Student: How can a nanobody grip a site that mixes charged side chains, hydrophobic helix surface and polar loops? That is the problem posed by this LpdD-like chaperone-like domain-containing protein from Paenibacillus.

The target sequence is: MNPEEIELTAMPVGCDLLLVISGGVRHIGAASTAYLNGERVEVQTSAVPHHKEHTISEDICIRVAEALNRTVTVVMGIHYDDLTKEGIKEVVEIVNNKVIQYLAQQM

The starting nanobody is: QLQLVESGGGLVQAGGSLRLSCTASGSAYKMGWFRQGPGKEREFVAVIFIKRGSTYYVDSVKGRFTISRDNAKNTLYLQMNSLKSEDTAVYYCAAATDPREKMAYWGKGTRVTVSS

Modelled complex:
């Protein structure tokens, strides 16, 4: 898995944030929006059927919204055909590293 | 005006452990650790969000470093295990009191040297 094929793009939306995470055969599998409601982070997701990116987009959205205290939408446009369980884990690790790097820049 | 004072830096051999402390003079929304190695820019290490207790780490220290806080003592800790020469840096405690701002309050730093 080539980590440079996976990209994170951030776009401010006023005080809030849109993240697009893309790679591979780039087409949208899920979009999640999270916001702080008091001490809770609320999240909602739209997912393309038979795509599993929603579990990743939700987790990222929650973490970024909490860390930055913003409403955050994460769009996942990562698709690789015929991934093994190990391939999926590799993609998740690369995505998480990109998010952590982005968050570090915002601290 | 929030004041932050670090302590616990020193010389340690690679593979060793060290615990940094940071005492804060008041309340914060988030507190964290940054470090600046020789010839490098200051980089993020770890953060803890005070109310929720959530933590985040830069990837290079994940699994080796643990950030924690004693709310009663208003003291932030960084437990550093399995230290590497690359961890050599001045470590800075930082805090933000506004939930939407970057770290605005900084300590003077404590030096950590990891010898091979």
């Amino acid at each position: 898995m080539n980590p440079e094929e996976i990209e994170l793009t951030a776009m401010p939306v006023g005080c809030d944030l849109l993240l697009v995470i893309s790679g591979g055969v780039r087409h949208i599998g899920a979009a999640s929006t999270a916001y702080l409601n008091g001490e809770r982070v609320e999240v909602q997701t739209s997912a393309v059927p038979h795509h599993k990116e929603h579990t990743i987009s939700e987790d990222i959205c929650i973490r970024v919204a909490e860390a930055l205290n913003r409403t955050v939408t994460v769009v996942m446009g990562i698709h690789y055909d015929d991934l093994t369980k190990e391939g999926i884990k590799e993609v998740v690790e690369i995505v998480n590293n990109k998010v952590i790097q982005y968050l570090a820049q915002q601290m | 005006q929030l004041q932050l004072v670090e302590s616990g830096g020193g010389l340690v051999q690679a593979g060793g452990s060290l615990r940094l402390s940071c005492t804060a003079s008041g309340s914060a929304y988030k507190m964290g650790w940054f470090r600046q190695g020789p010839g490098k820019e200051r980089e993020f290490v770890a953060v803890i969000f005070i109310k929720r207790g959530s933590t985040y780490y830069v990837d290079s220290v994940k699994g080796r470093f643990t950030i924690s806080r004693d709310n009663a003592k208003n003291t932030l800790y960084l437990q550093m295990n399995s230290l590497k020469s690359e961890d050599t840096a001045v470590y800075y405690c930082a805090a933000a009191t506004d939930p939407r701002e970057k770290m605005a309050y900084w300590g003077k730093g404590t030096r950590v040297t990891v010898s091979s």

Tutor: It has to match each patch in shape and chemistry. The target's helices present R63, E66, A67 and A104, and its loops present E39, N69 and M107. All structures and binding changes here are a model's computed estimates, not measurements. Numbering runs sequentially along each chain, with no antibody scheme. Each round makes its swaps in the best binder so far, the incumbent, and is judged against it.

Student: Does F49V give stronger binding than the starting design?

Tutor: No, predicted binding about matches it, so the start remains the incumbent. Binder F49 rests against target A67, whereas the smaller valine only grazes target E66 and A67. Binder K30 picks up a contact with target M107, which may offset the loss.

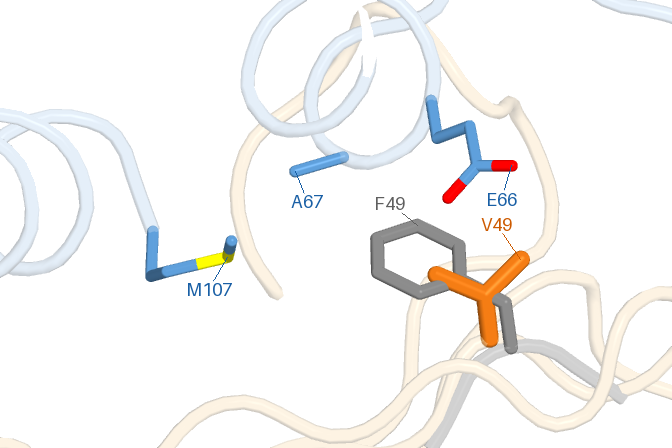
F49V is shown near target E66, A67 and M107, with the old side chain gray, the new one orange and target residues blue. These views use one predicted model apiece and draw its polar contacts as dashes; some don't hold up in repeat predictions, and the text doesn't count them.

Student: After V47I and F49L, does the nanobody bind more or less avidly?

Tutor: More avidly, by prediction, and this becomes the incumbent. Isoleucine keeps valine's contact with target M107, while leucine lies against target E66 where phenylalanine meets A67. Binder K30 gains target M107 as binder F34 and F44 lose it, and binder Y56 reaches target I100. The two aliphatic side chains may seat the binder better, but neither can take the credit alone.

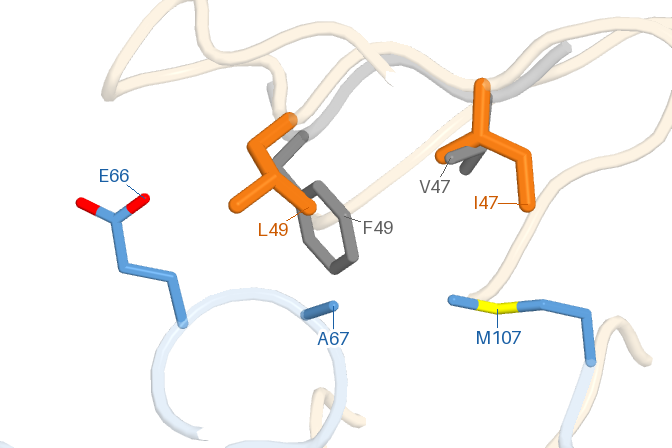
F49L and V47I are shown with target E66, A67 and M107.

Student: Suppose I say K51P with A104S would impair recognition of the target. True?

Tutor: True, recognition is predicted to suffer. In the incumbent, binder K51 lies along target E39 and forms a salt bridge with it. Proline has neither the charge nor the reach and makes no lasting contact. Binder position 104 has no steady contact either way, so the lost lysine is the likelier cause.

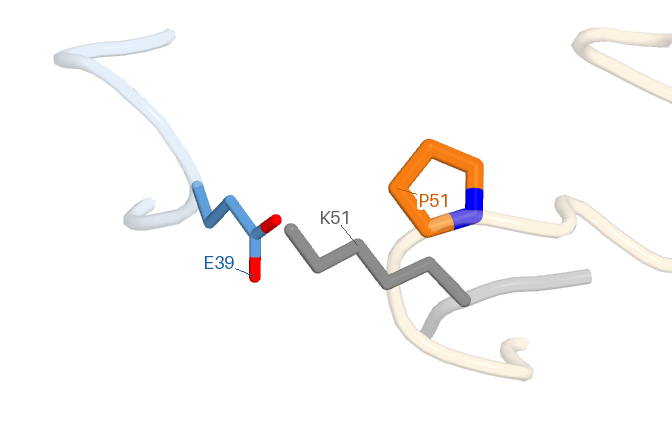
K51P is shown with target E39.

Student: How would you tag L49F with S54A: better, worse or tie?

Tutor: Worse, by a wide predicted margin, and the binder can no longer be placed reliably. Binder L49 touches target E66, and binder S54 hydrogen-bonds to the same glutamate. Alanine has no hydroxyl to offer. Since the starting design accommodates phenylalanine at 49, suspicion falls on S54A, though the pair does not isolate it.

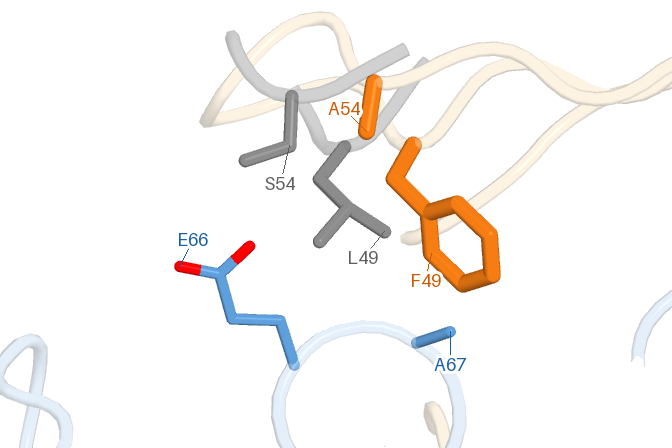
L49F and S54A are shown with target E66 and A67.

Student: What is your best estimate: does K51R strengthen, weaken or preserve binding?

Tutor: It weakens it, by this prediction. Arginine keeps the salt bridge to target E39 but loses lysine's close packing there, and binder K30 slips off target M107. In this setting, keeping the positive charge apparently does not preserve the fit.

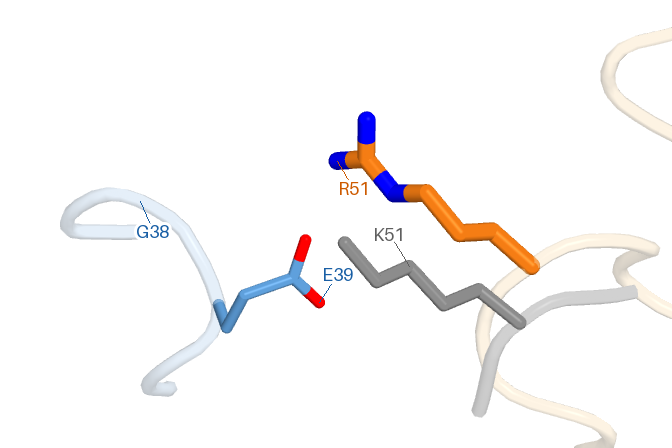
K51R is shown with target G38 and E39.

Student: Would you expect L49D with M103E to destabilise the complex?

Tutor: Yes, severe destabilisation is predicted, with no dependable binding arrangement. Aspartate replaces a leucine that touches target E66, so two negative charges might repel. Glutamate replaces a methionine that only brushes target M107, putting another charge near a nonpolar side chain. Either could contribute.

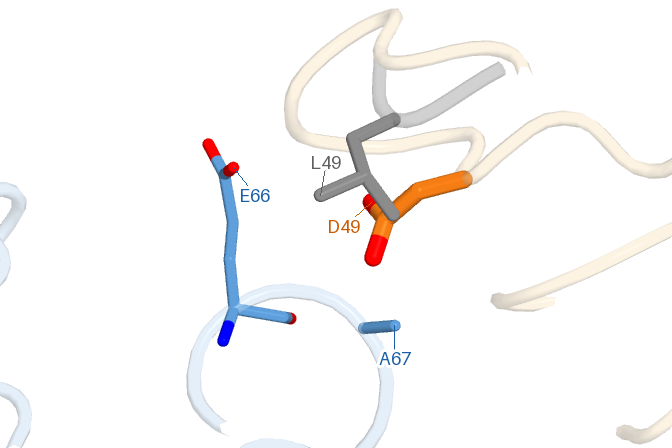
L49D is shown with target E66 and A67.

Student: Do Y29I and R100T bring stronger binding than the incumbent's?

Tutor: No, predicted binding weakens sharply, and the binder's position becomes uncertain. Binder Y29 hydrogen-bonds to the backbone of target E66. Binder R100 bonds to the backbone of target N69 and also makes a backbone hydrogen bond with target R70. Isoleucine's side chain cannot hydrogen-bond and threonine is much shorter than arginine, so two anchors may go at once.

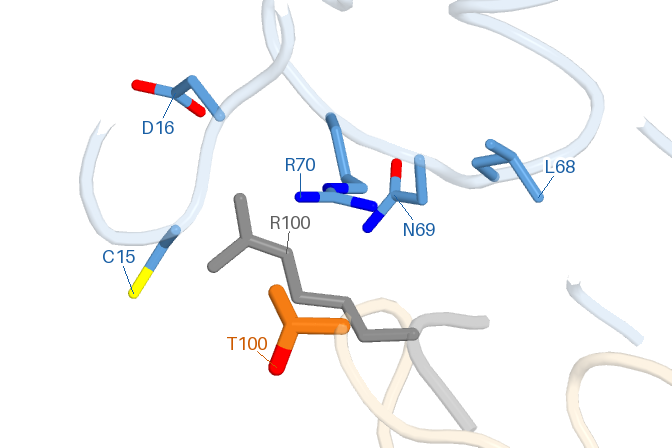
R100T is shown with target C15, N69 and R70.

Student: With L49R and R100Q, is binding more or less avid?

Tutor: Far less avid, the prediction suggests, and no trustworthy complex emerges. Arginine at binder position 49 could in principle pair with target E66, but it may be too long for leucine's place. Glutamine can donate hydrogen bonds, yet may fall short of the target N69 backbone. The two effects cannot be separated.

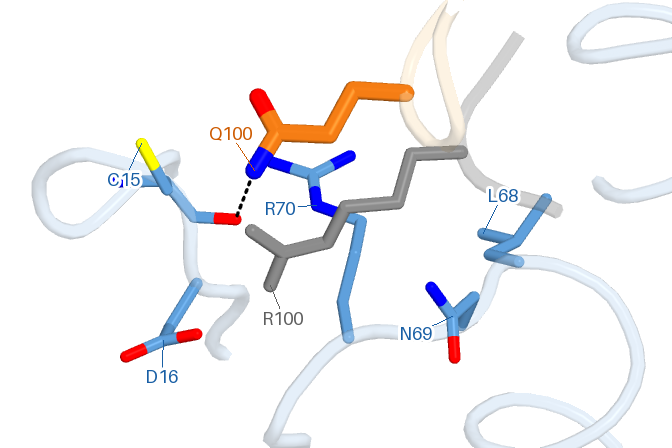
R100Q is shown with target L68, N69 and R70.

Student: R52A with S54R would impair recognition: true or not?

Tutor: True, and the predicted damage is large, leaving no clear placement. Binder R52 hydrogen-bonds to the backbone of target E39 and lies against target E66 in a salt bridge, while binder S54 also bonds to that glutamate. Alanine removes most of one side chain, and arginine may crowd the space that serine fills.

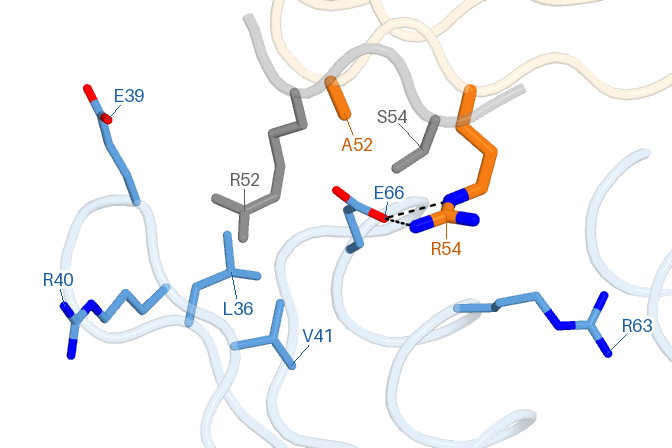
R52A and S54R are shown with target L36, E39, R63 and E66.

Student: Better, worse or tie for Y29Q with T55W?

Tutor: Much worse, as modelled, with no reliable new contacts to inspect. Glutamine may not reproduce tyrosine's bond to the target E66 backbone. Binder T55 only skims target R63, and a bulky indole there might not fit.

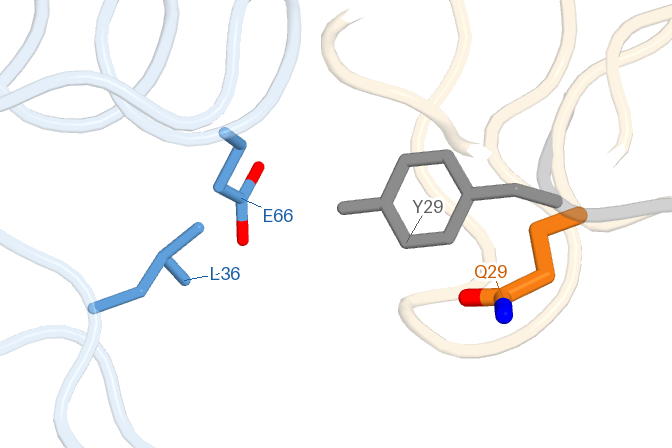
Y29Q is shown with target L36 and E66, with the variant laid onto the earlier design's pose.

Student: Would you estimate that T55V with R100S strengthens, weakens or preserves binding?

Tutor: Weakens it greatly, by the computed estimate, and the binding geometry is unresolved. Valine is close to threonine in shape, at a position hardly touching the target. Serine lacks arginine's reach toward the loop carrying target N69 and R70, which makes R100S the more plausible cause.

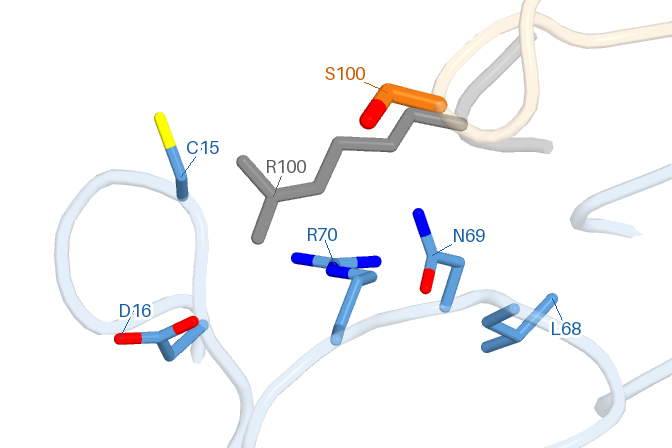
R100S is shown with target C15, N69 and R70.

Student: Should Y29H with Y56L destabilise the complex?

Tutor: Yes, it is expected to be far less stable, with no convincing docked position. In the incumbent, binder Y56 bonds to the backbone of target R63 and spreads across target R63, A67, I100 and L103. Leucine lacks both its hydroxyl and its flat ring. Histidine, meanwhile, may be too short for binder Y29's bond to the target E66 backbone.

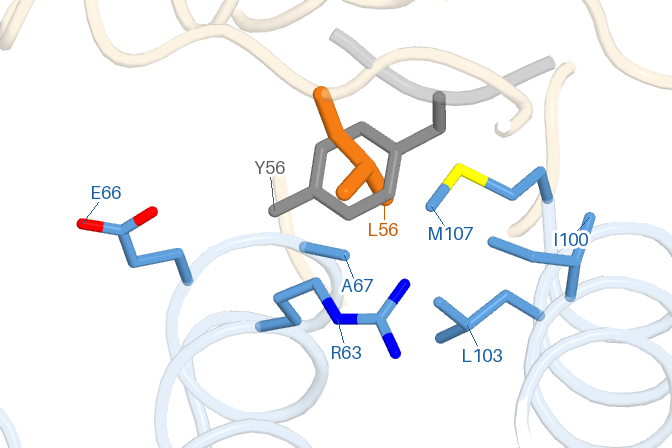
Y56L is shown with target R63, A67, I100 and L103.

Student: Does R100H with M103F bind more strongly than the incumbent?

Tutor: No, modelled binding is much weaker, and the pose is too uncertain to read. Histidine is shorter than arginine and mostly neutral, so it probably serves the target N69 backbone poorly. Phenylalanine also puts a rigid ring where flexible methionine lightly touches target M107.

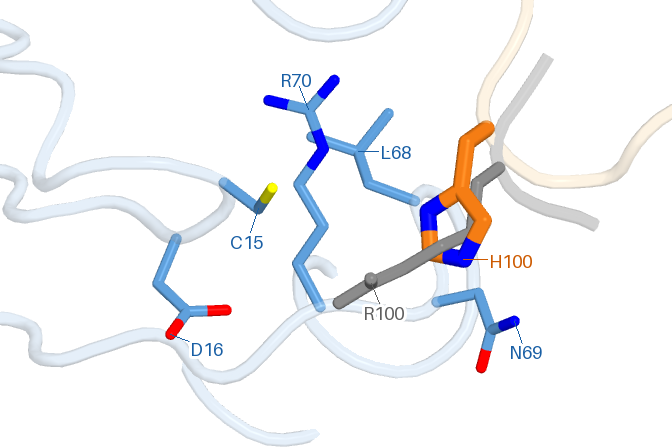
R100H is shown with target L68, N69 and R70.

Student: After R100W and K102M, does the binder hold on more or less avidly?

Tutor: Much less avidly in the prediction, again without a credible placement. Tryptophan offers bulk but not arginine's array of hydrogen-bond donors. Methionine removes the charge of binder K102, which lies against target Q106 and M107. Every variant replacing binder R100 fares badly, which suggests that it matters, although each carries a second swap.

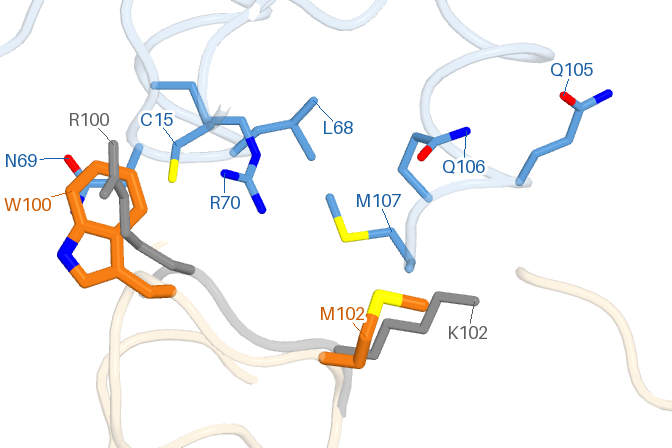
R100W and K102M are shown with target N69, R70, Q106 and M107, with the variant laid onto the earlier design's pose.

Student: Is it true that R52F would impair recognition?

Tutor: Not true; predicted recognition improves, and this is the new incumbent. Phenylalanine gives up the salt bridge to target E66 and the bond to the target E39 backbone, but still leans on E66 and reaches L36 on a target strand. Binder K30 gains a hydrogen bond to the target A67 backbone, and binder K62 one to target N97, while binder Y56 loses its bond to target R63 and its contact with A67. Exposed salt bridges compete with water, so covering a leucine, along with the new bonds, may be worth more.

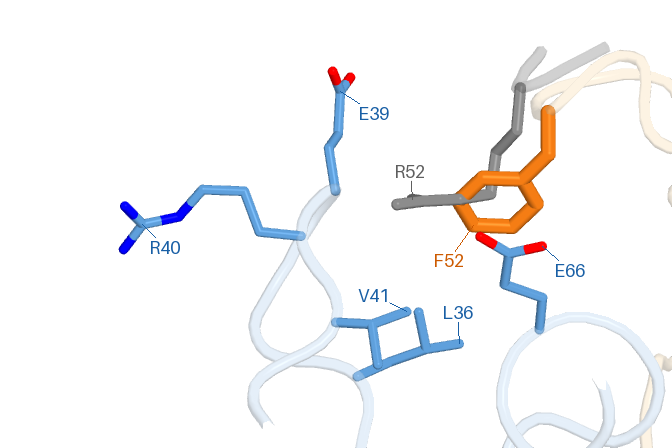
R52F is shown with target L36, E39 and E66.

Student: Which tag fits I47F with P99S: better, worse or tie?

Tutor: Better, as computed, and both swaps join the incumbent. Isoleucine meets only target M107, whereas phenylalanine spans target A67, L103 and M107. Serine keeps proline's contact with target N69 and adds a hydrogen bond, and binder R100 now nestles against that asparagine too. Binder F44 loses target I100, but binder D59 is no longer close to the like-charged target E93. Fuller hydrophobic packing and the added bond could both help.

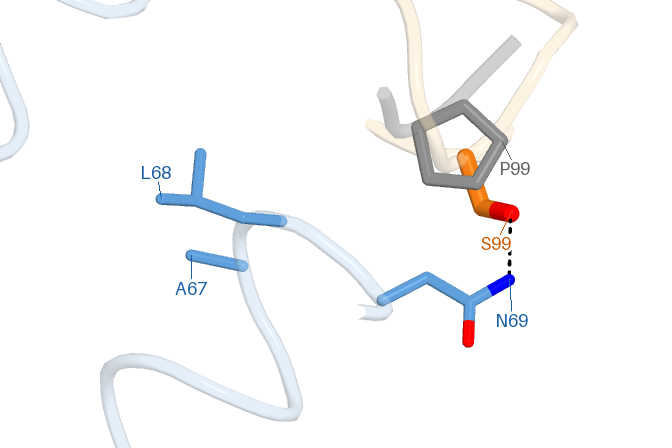
P99S is shown with target A67, L68 and N69.

Student: What is your estimate for F52N with S99I: strengthened, weakened or preserved binding?

Tutor: Greatly weakened, by this prediction. Asparagine loses target L36 and scarcely reaches E66, while isoleucine touches target N69 without the hydrogen bond. Binder Y29 and K30 lose their bonds to the target backbone, binder F47 loses target L103, and binder D59 again nears target E93. Binder Y56 regains its bond to target R63 and contact with A67, apparently too little to compensate.

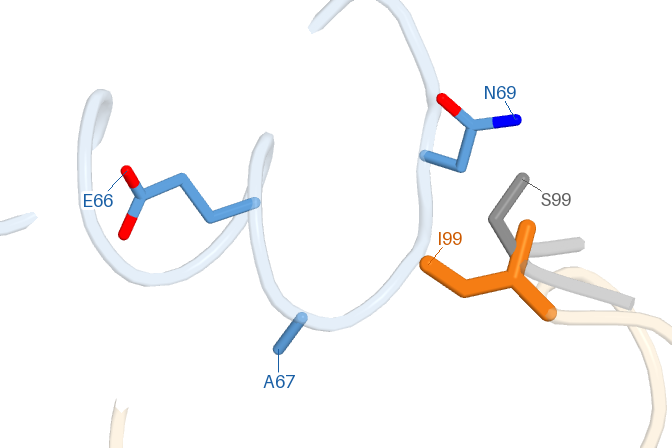
S99I is shown with target E66, A67 and N69.

Student: Would you expect K51R to destabilise the present incumbent's complex?

Tutor: No, predicted stability stays about the same, and lysine is retained. This time arginine keeps the packing against target E39 and loses the salt bridge, the reverse of its earlier behaviour. That hints that packing matters here, though the surrounding binder has changed too.

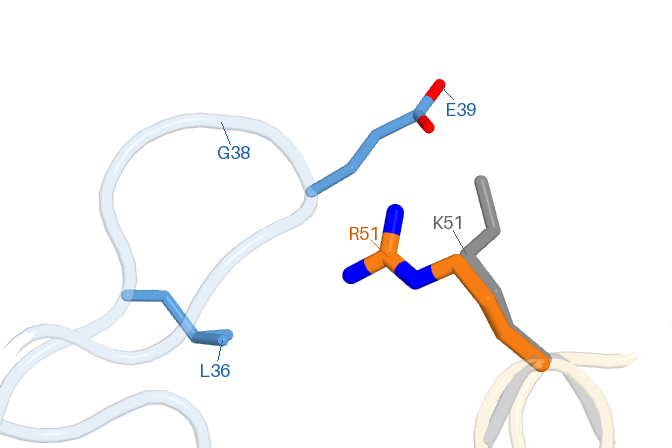
K51R is shown with target L36, G38 and E39.

Student: Do F47M and Y56F bring about stronger binding?

Tutor: No, modelled binding roughly matches the incumbent's, so neither is kept. Methionine holds target M107 but loses A67 and L103. Phenylalanine keeps tyrosine's contacts with target R63 and L103 and adds I100. Binder F52 also reaches target V41, binder D59 meets target N97, and binder T55 makes a backbone hydrogen bond with target R63. Gains and losses may cancel.

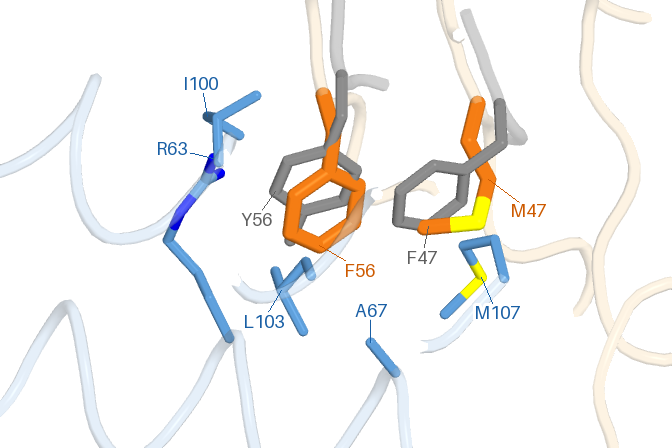
Y56F and F47M are shown with target R63, A67, I100, L103 and M107.

Student: Which design ranks highest overall?

Tutor: The incumbent carrying V47F, F49L, R52F and P99S relative to the start. It is predicted to bind far better than the start, with a confidently modelled interface.

Its sequence is: QLQLVESGGGLVQAGGSLRLSCTASGSAYKMGWFRQGPGKEREFVAFILIKFGSTYYVDSVKGRFTISRDNAKNTLYLQMNSLKSEDTAVYYCAAATDSREKMAYWGKGTRVTVSS

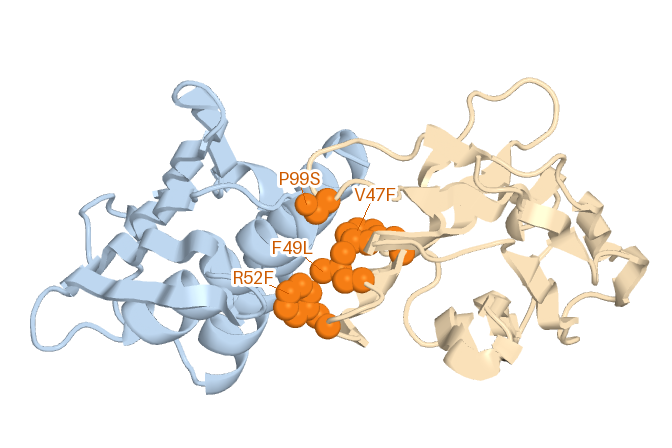
The whole final complex is shown with the target pale blue, the binder pale orange and the side chains that differ from the start as orange spheres.

Student: So what does this target want from a binder?

Tutor: The predictions favor nonpolar packing surrounded by hydrogen bonds. Binder F47 covers target A67, L103 and M107, binder L49 lies over target E66 and A67, and binder F52 bridges target L36 and E66. That last ring is the only gain isolated by a single swap, and it suggests that a nearby glutamate need not call for a positive partner. Binder position 56 seems to suit an aromatic ring against target R63 and L103, with the hydroxyl possibly optional.

Among polar contacts, they favor small hydroxyl side chains at binder 54 and 99, for target E66 and N69, and lysine at binder 51 for target E39. They also favor keeping binder Y29, K30, R100 and K102, which bond to the target's backbone, though that evidence comes from paired swaps or, for K30, contacts alone.

They disfavor proline at binder 51, and combinations that replace R100 or Y29, put a charge at 49, remove the hydroxyl at 54, or trade away the ring at 52 or 56.